# Side-chain swaps in a minibinder against a mercury-binding protein

The target is the bacterial periplasmic mercury ion-binding protein.

Target sequence: MKRRCLILLPLLTLSANPALSAERTVTLAVENMTCVSCPYIVRKTLAAVPGVSDVRVSYEDGSAVVTFDDANTTVDALTEATARRGYPSQIRMEQEGG

Starting binder sequence: PPPGYSTNLSPAERRQRIREIRMQIRMDIRVLRMIRRELRDPNQSRGERRMDEEEEEMTERDLEELTAELEWLLAQ

All structures and binding changes described here were computed, and none was measured in the lab.

## Around target S37 and Y40

Step 1 was M27→H in the binder's first helix, where the methionine only grazed target C35 and S37. Relative to the starting design, the swap gave an equivalent predicted binder and was not kept. The histidine hydrogen-bonded to target S37 and rested against both it and target C38. The cost of stripping water from a polar ring may have offset those new contacts.

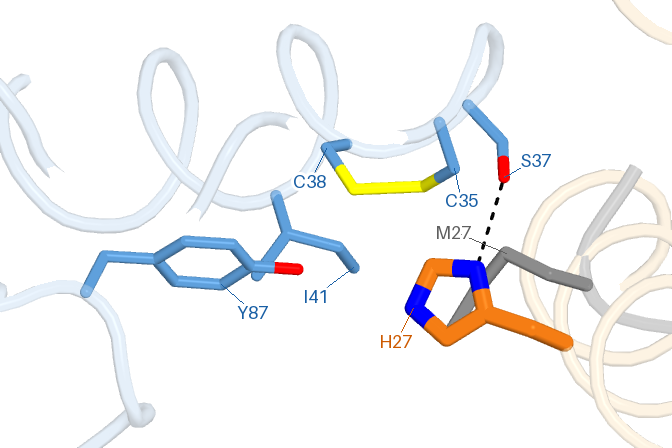
M27→H, with the old side chain in gray, the new one in orange, and target C35, S37, C38, I41 and Y87 in blue. Here and below, any dashes link polar atoms that lie close in one sampled model; the discussion ignores those that don't recur across predictions.

Step 2 paired I35→W in the first helix with E55→D in the second. Both old residues lay against target Y40, and binder E55 also leaned on target R43 and formed a salt bridge with it. Honestly, the mutant looked like a big step backward in the prediction, and it was dropped. No reliable bound arrangement emerged. Tryptophan may have crowded the tyrosine, or the shorter aspartate may have fallen short of the arginine.

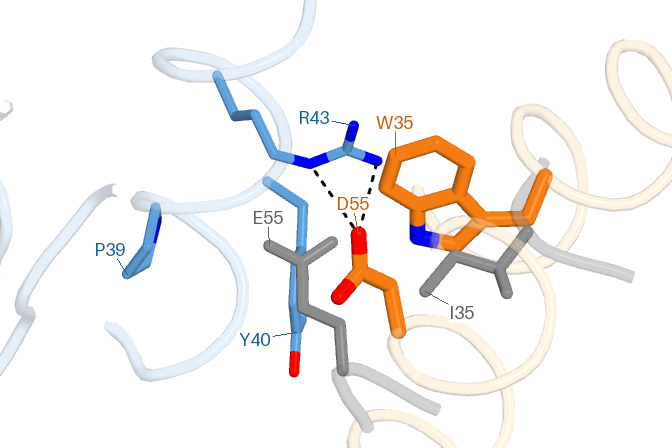
I35→W and E55→D beside target P39, Y40 and R43.

Step 3 combined Q44→I, at a binder loop position with no lasting target contact, and T59→I in the second helix, where threonine brushed target V36 and S37. With both applied, binding was predicted to go up, and this became the working design. Binder I59 settled against target S37, while I44 still made no regular contact. Fuller nonpolar packing at 59 is the likelier explanation, although neither swap was tried alone.

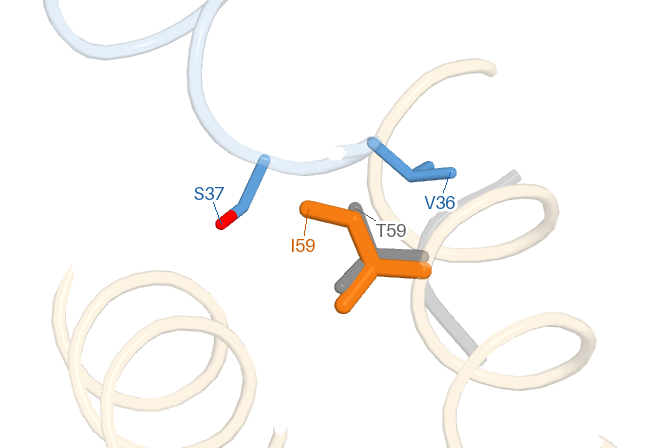
T59→I next to target V36 and S37.

Step 4 made Q24→N in the first helix and W72→Y in the second, replacing two residues that did not consistently touch the target. The variant was modelled as affinity-neutral and was set aside. Binder N24 just reached target C35, and Y72 stayed out of the interface. Elsewhere, binder E48 picked up a salt bridge to target R43, with no evident net benefit.

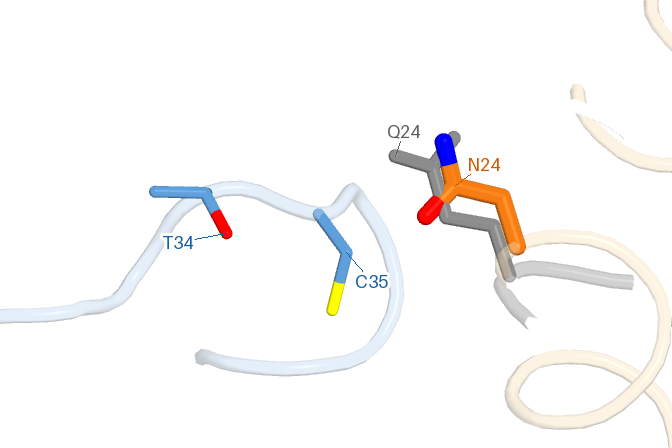
Q24→N near target T34 and C35.

Step 5 brought D28→T and V31→Y into the first helix. The aspartate had hydrogen-bonded to target S37, and the valine had nestled among target S37, Y40 and I41. For predicted binding, the pair was very harmful and was discarded. The binder could not be placed with confidence. A tyrosine is plausibly too large for the valine's space, and threonine may not have reproduced the hydrogen bond.

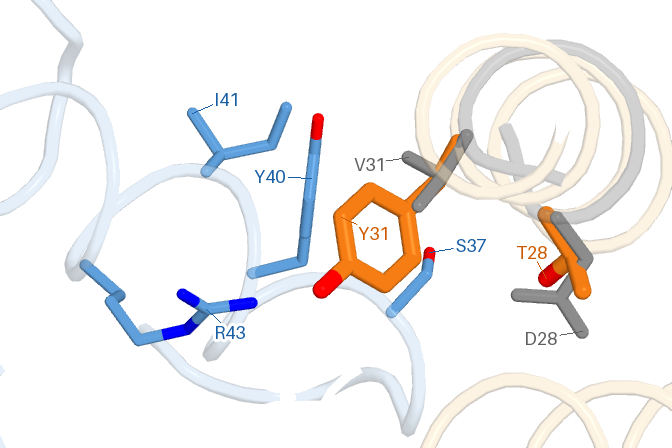
D28→T and V31→Y laid onto the earlier design's pose, with target S37, Y40, I41 and R43.

Step 6 was M27→L, replacing a methionine that in the working design only skimmed target S37. Relative to that design, the swap made a better predicted binder, and it was carried forward. The leucine fitted against target S37 and I41. Since histidine had brought no gain here, the position seems to reward a branched hydrophobic side chain that meets the target's isoleucine more than it rewards an added hydrogen bond.

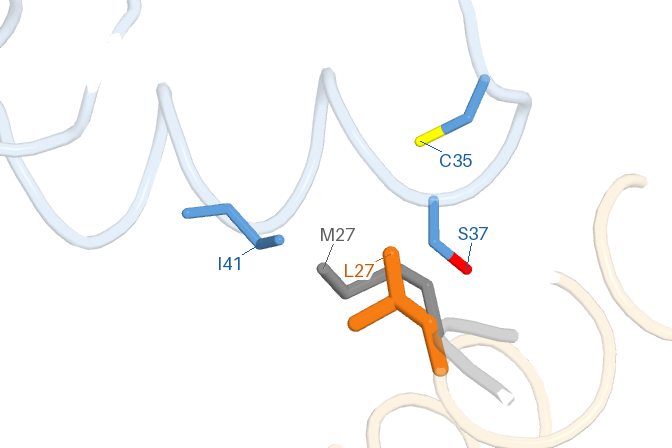
M27→L alongside target C35, S37 and I41.

## Target R43, K44 and the edges of the site

Step 7 changed two neighbors in the second helix, M51→Q and D52→L. The methionine had rested on target R43, and the aspartate had formed a salt bridge with it. In the prediction, the mutant looked like an improvement, and it became the working design.

Binder Q51 kept the contact with target R43, while L52 lay against target Y40. Binder E38 stopped packing against that tyrosine but kept its hydrogen bond to it. Covering the aromatic ring may have been worth more than the lost salt bridge, particularly as binder E55 still paired with the arginine, but the glutamine could also have contributed.

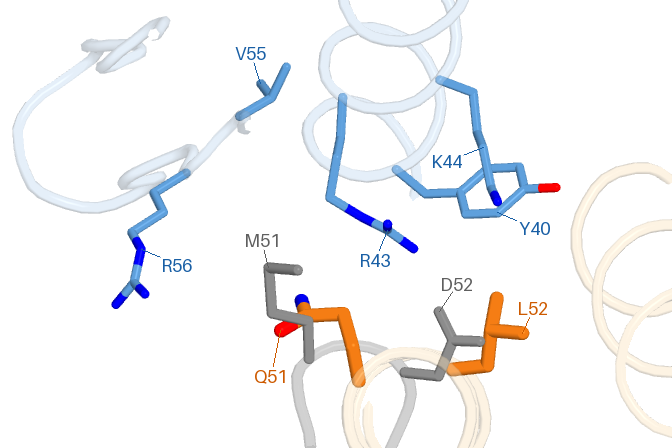
M51→Q and D52→L with target Y40, R43, K44, V55 and R56.

Step 8 tried E38→W with E55→D. Binder E38, in the first helix, had hydrogen-bonded to target Y40 and paired with target K44, while E55 had lain along the same tyrosine and paired with target R43. With these swaps, binding was expected to go down sharply, so neither was kept. There was no trustworthy pose to inspect. Removing one acid and shortening another probably disturbed both salt bridges.

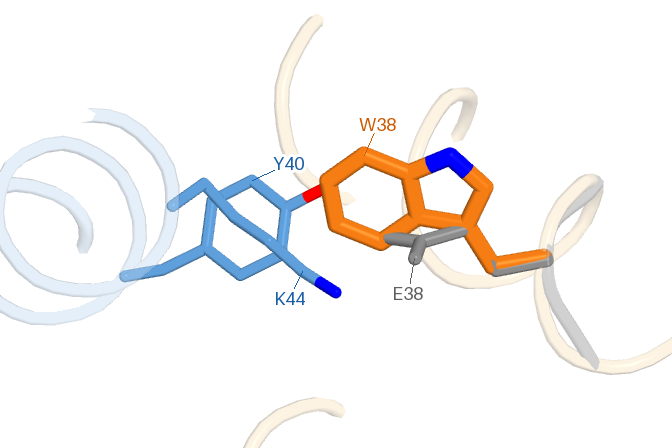
E38→W laid onto the earlier design's pose, beside target Y40 and K44.

Step 9 tested Q24→N alone, with the glutamine still making no persistent target contact. For the modelled complex, this was an affinity-neutral change, and the glutamine stayed. The asparagine again grazed target C35, while binder I59 lost a contact it had by then made with target V36. Position 24 appears too peripheral for such a small change to matter.

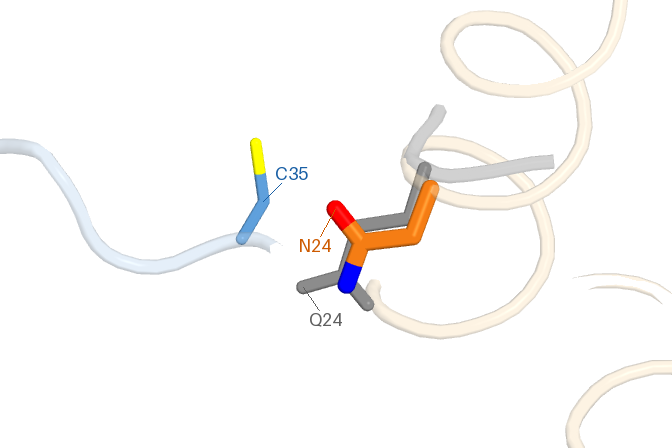
Q24→N beside target C35.

Step 10 joined Y5→P, at a binder loop position without regular target contact, to E48→Q in the second helix. In the working design, E48 formed salt bridges with both target R43 and K44. For computed binding, the pair was harmful and was dropped. Binder Q48 held no stable contact, L52 and E55 came off target Y40, and I59 came off target V36. Losing the charge is the natural suspect, though an effect of proline on the binder's backbone cannot be excluded.

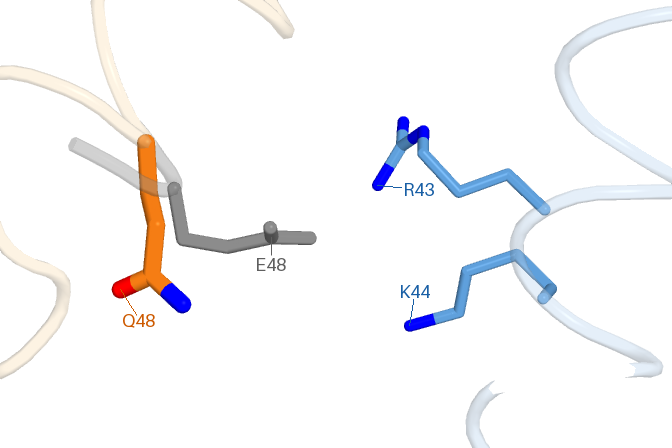
E48→Q near target R43 and K44.

Step 11 made Q51→L and E57→R in the second helix. The glutamine had leaned on target R43, and the glutamate had no consistent partner on the target. Relative to the working design, the swaps gave an equivalent predicted binder and were not adopted. Leucine touched the arginine just as glutamine had, and binder R57 stayed uninvolved. Position 51 seems to offer a simple surface contact that either polar or nonpolar side chains can supply.

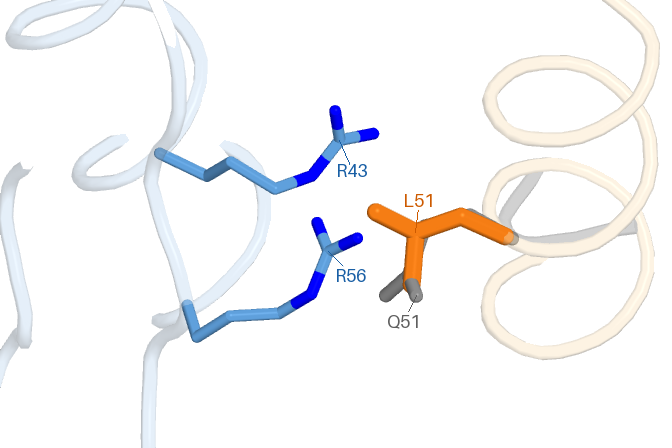
Q51→L with target R43 and R56.

## From target V36 to the Y40 face

Step 12 combined E38→S with I59→E. Binder E38 had held its hydrogen bond to target Y40 and salt bridge to target K44, and I59 had covered target V36 and S37. Frankly, the modelled mutant looked like a major setback, and it was discarded. No dependable pose was found. Serine is probably too short to replace the glutamate, and a charge at 59 would sit poorly against a valine, so either swap could have been responsible.

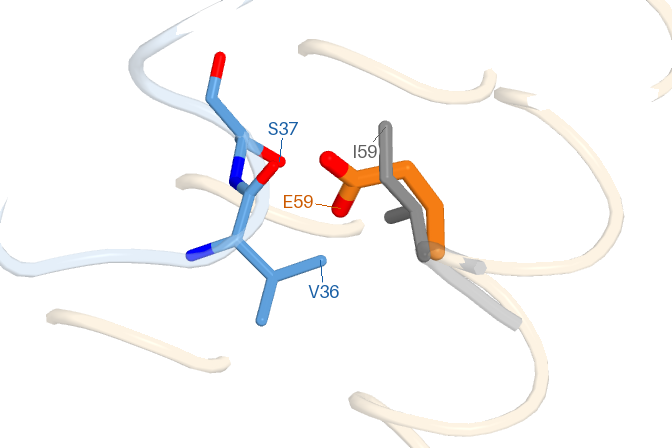
I59→E laid onto the earlier design's pose, next to target V36 and S37.

Step 13 was the single swap V31→M, at the valine seated among target S37, Y40 and I41. With it applied, binding was predicted to fall steeply, and valine was retained.

The methionine still touched target S37 and Y40 but missed I41. Binder L27 lost its packing against target S37 and I41, and binder D28 lost its hydrogen bond. New contacts farther along, from binder E38, Q51 and L52 to target Y40, R56 and R43 respectively, did not compensate. The longer side chain likely wedged this part of the helix away from the target, which suggests that being hydrophobic is not enough here if the shape does not fit.

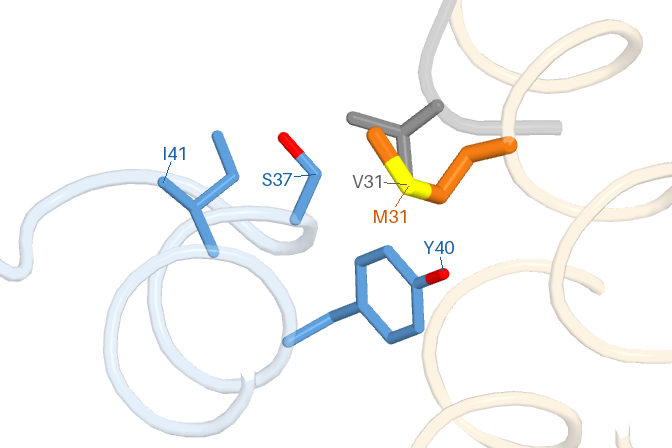
V31→M among target S37, Y40 and I41.

## Along the target helix, from S37 to K44

Step 14 was E48→D, at the glutamate that bridged target R43 and K44. In the complex, this was computed to be an affinity-reducing change, and it was not kept. The aspartate made no sustained contact with the target. Because the charge was unchanged and the side chain was just one methylene shorter, the result points to reach as a requirement at this position.

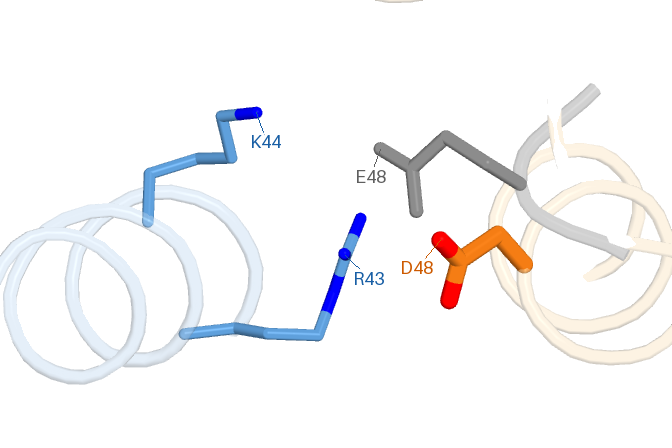
E48→D near target R43 and K44.

Step 15 paired E38→K with D62→N. Binder E38 had engaged target Y40 and K44, and D62, in the second helix, had rested on target V36. For predicted binding, the combination was severely harmful and was dropped.

Binder N62 kept its contact, but K38 only brushed target Y40. Binder E48 also lost its salt bridge to target K44, and L52 and E55 slipped off the tyrosine. The charge reversal is the more plausible cause, since it put a lysine opposite a positively charged patch, although it was not tested separately.

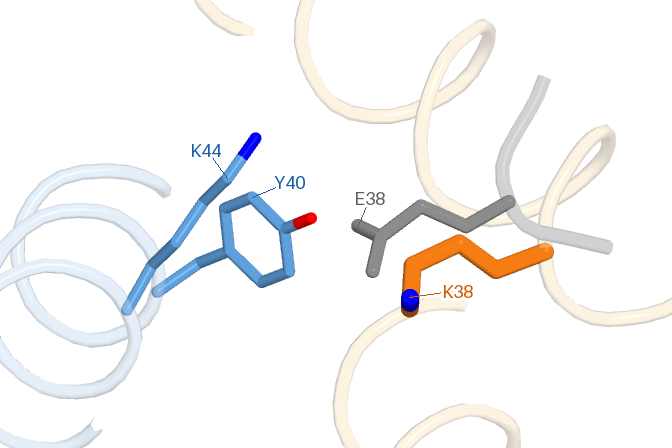
E38→K beside target Y40 and K44.

Step 16 made E48→M and A68→E in the second helix. The glutamate had paired with target R43 and K44, whereas the alanine had no regular target contact. Relative to the working design, the swaps made a poorer predicted binder and were left behind. Binder M48 merely skimmed target R43, E68 found no partner, and L52 lost its hold on target Y40. Methionine has length but no charge, so together with the glutamine and aspartate variants it suggests that position 48 needs both.

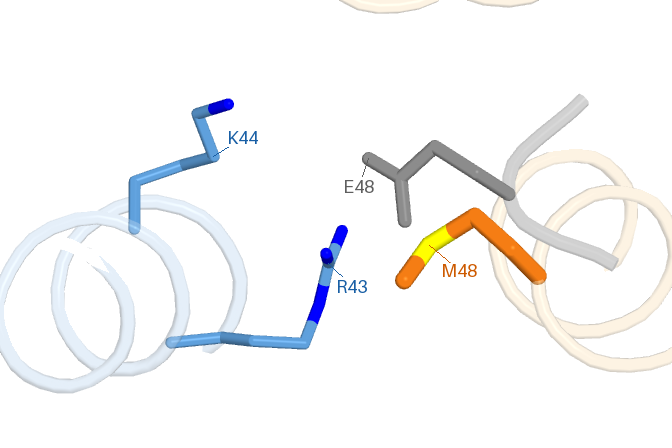
E48→M with target R43 and K44.

Step 17 combined L27→M with E48→M. The leucine had sat against target S37 and I41, and the glutamate had bridged target R43 and K44. In the prediction, this mutant looked like a long step backward, and it was discarded. Binder M27 kept only the contact with target I41, and M48 again just grazed target R43. Weakening two separate parts of the interface may explain why the drop was larger than in step 16.

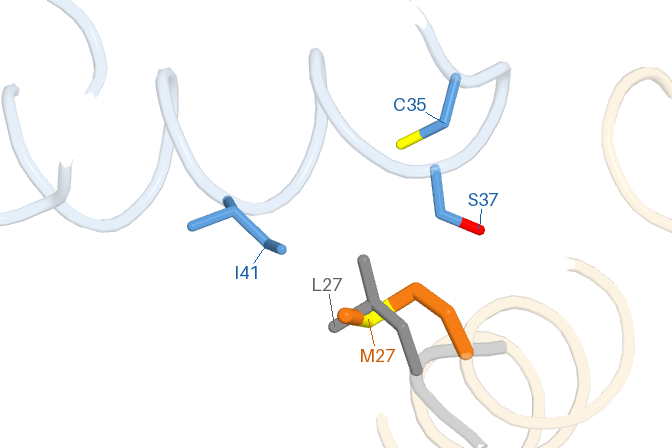
L27→M alongside target C35, S37 and I41.

Step 18 tried L52→W with E55→I. Both old residues had lain against target Y40, and the glutamate had also formed a salt bridge with target R43. With the pair applied, binding was expected to drop a long way, so the working design stood. The complex had no convincing pose, leaving no contacts to explain the result. Crowding by tryptophan and loss of the salt bridge are both reasonable guesses.

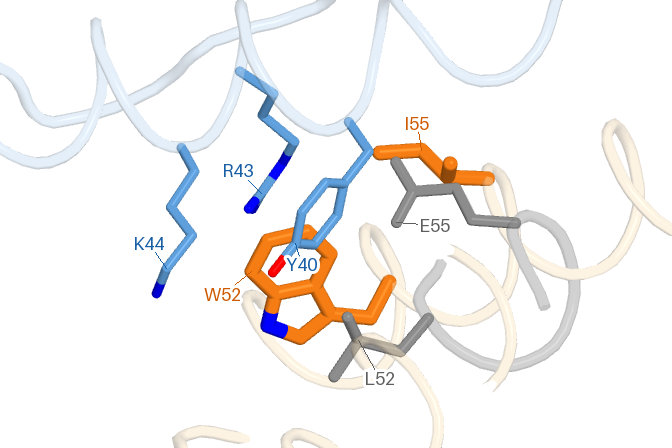
L52→W and E55→I beside target Y40, R43 and K44.

## The whole interface

The best design overall was the one reached in step 7, carrying M27→L, Q44→I, M51→Q, D52→L and T59→I. It was predicted to bind far better than the starting design, and its interface was modelled with confidence.

Final binder sequence: PPPGYSTNLSPAERRQRIREIRMQIRLDIRVLRMIRRELRDPNISRGERRQLEEEEEMIERDLEELTAELEWLLAQ

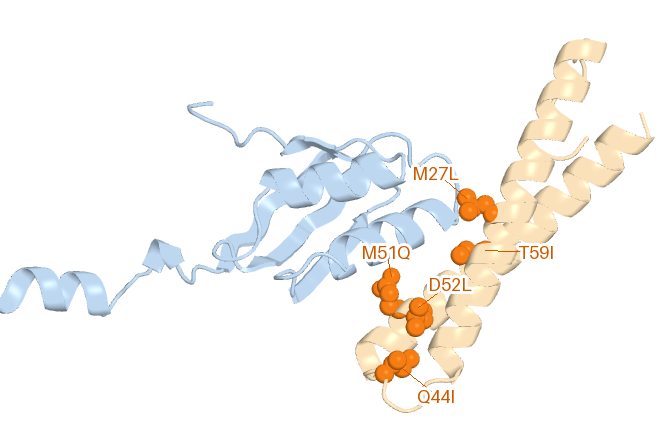
The final complex, with the target in pale blue, the binder in pale orange, and side chains that differ from the start as orange spheres.

Over target V36, S37, Y40 and I41, the predictions favor closely fitting aliphatic side chains on the binder: leucine at 27, valine at 31, leucine at 52 and isoleucine at 59. Single swaps support the first two, while the other two arrived in paired swaps. Binder M34 and I35 add to the cover on target Y40, D28 hydrogen-bonds to target S37, and D62 rests on target V36.

Opposite target R43 and K44, they favor long acidic side chains, namely glutamates at binder positions 38, 48 and 55. The evidence is cleanest at 48, since 38 and 55 were only changed alongside other positions. Binder positions 24, 51, 57 and 72 tolerated the swaps tried.

The predictions argue against a larger side chain at binder position 31 and against shortening, neutralizing or reversing those glutamates. They also suggest avoiding tryptophan around target Y40, with the caveat that every such variant also changed binder E55.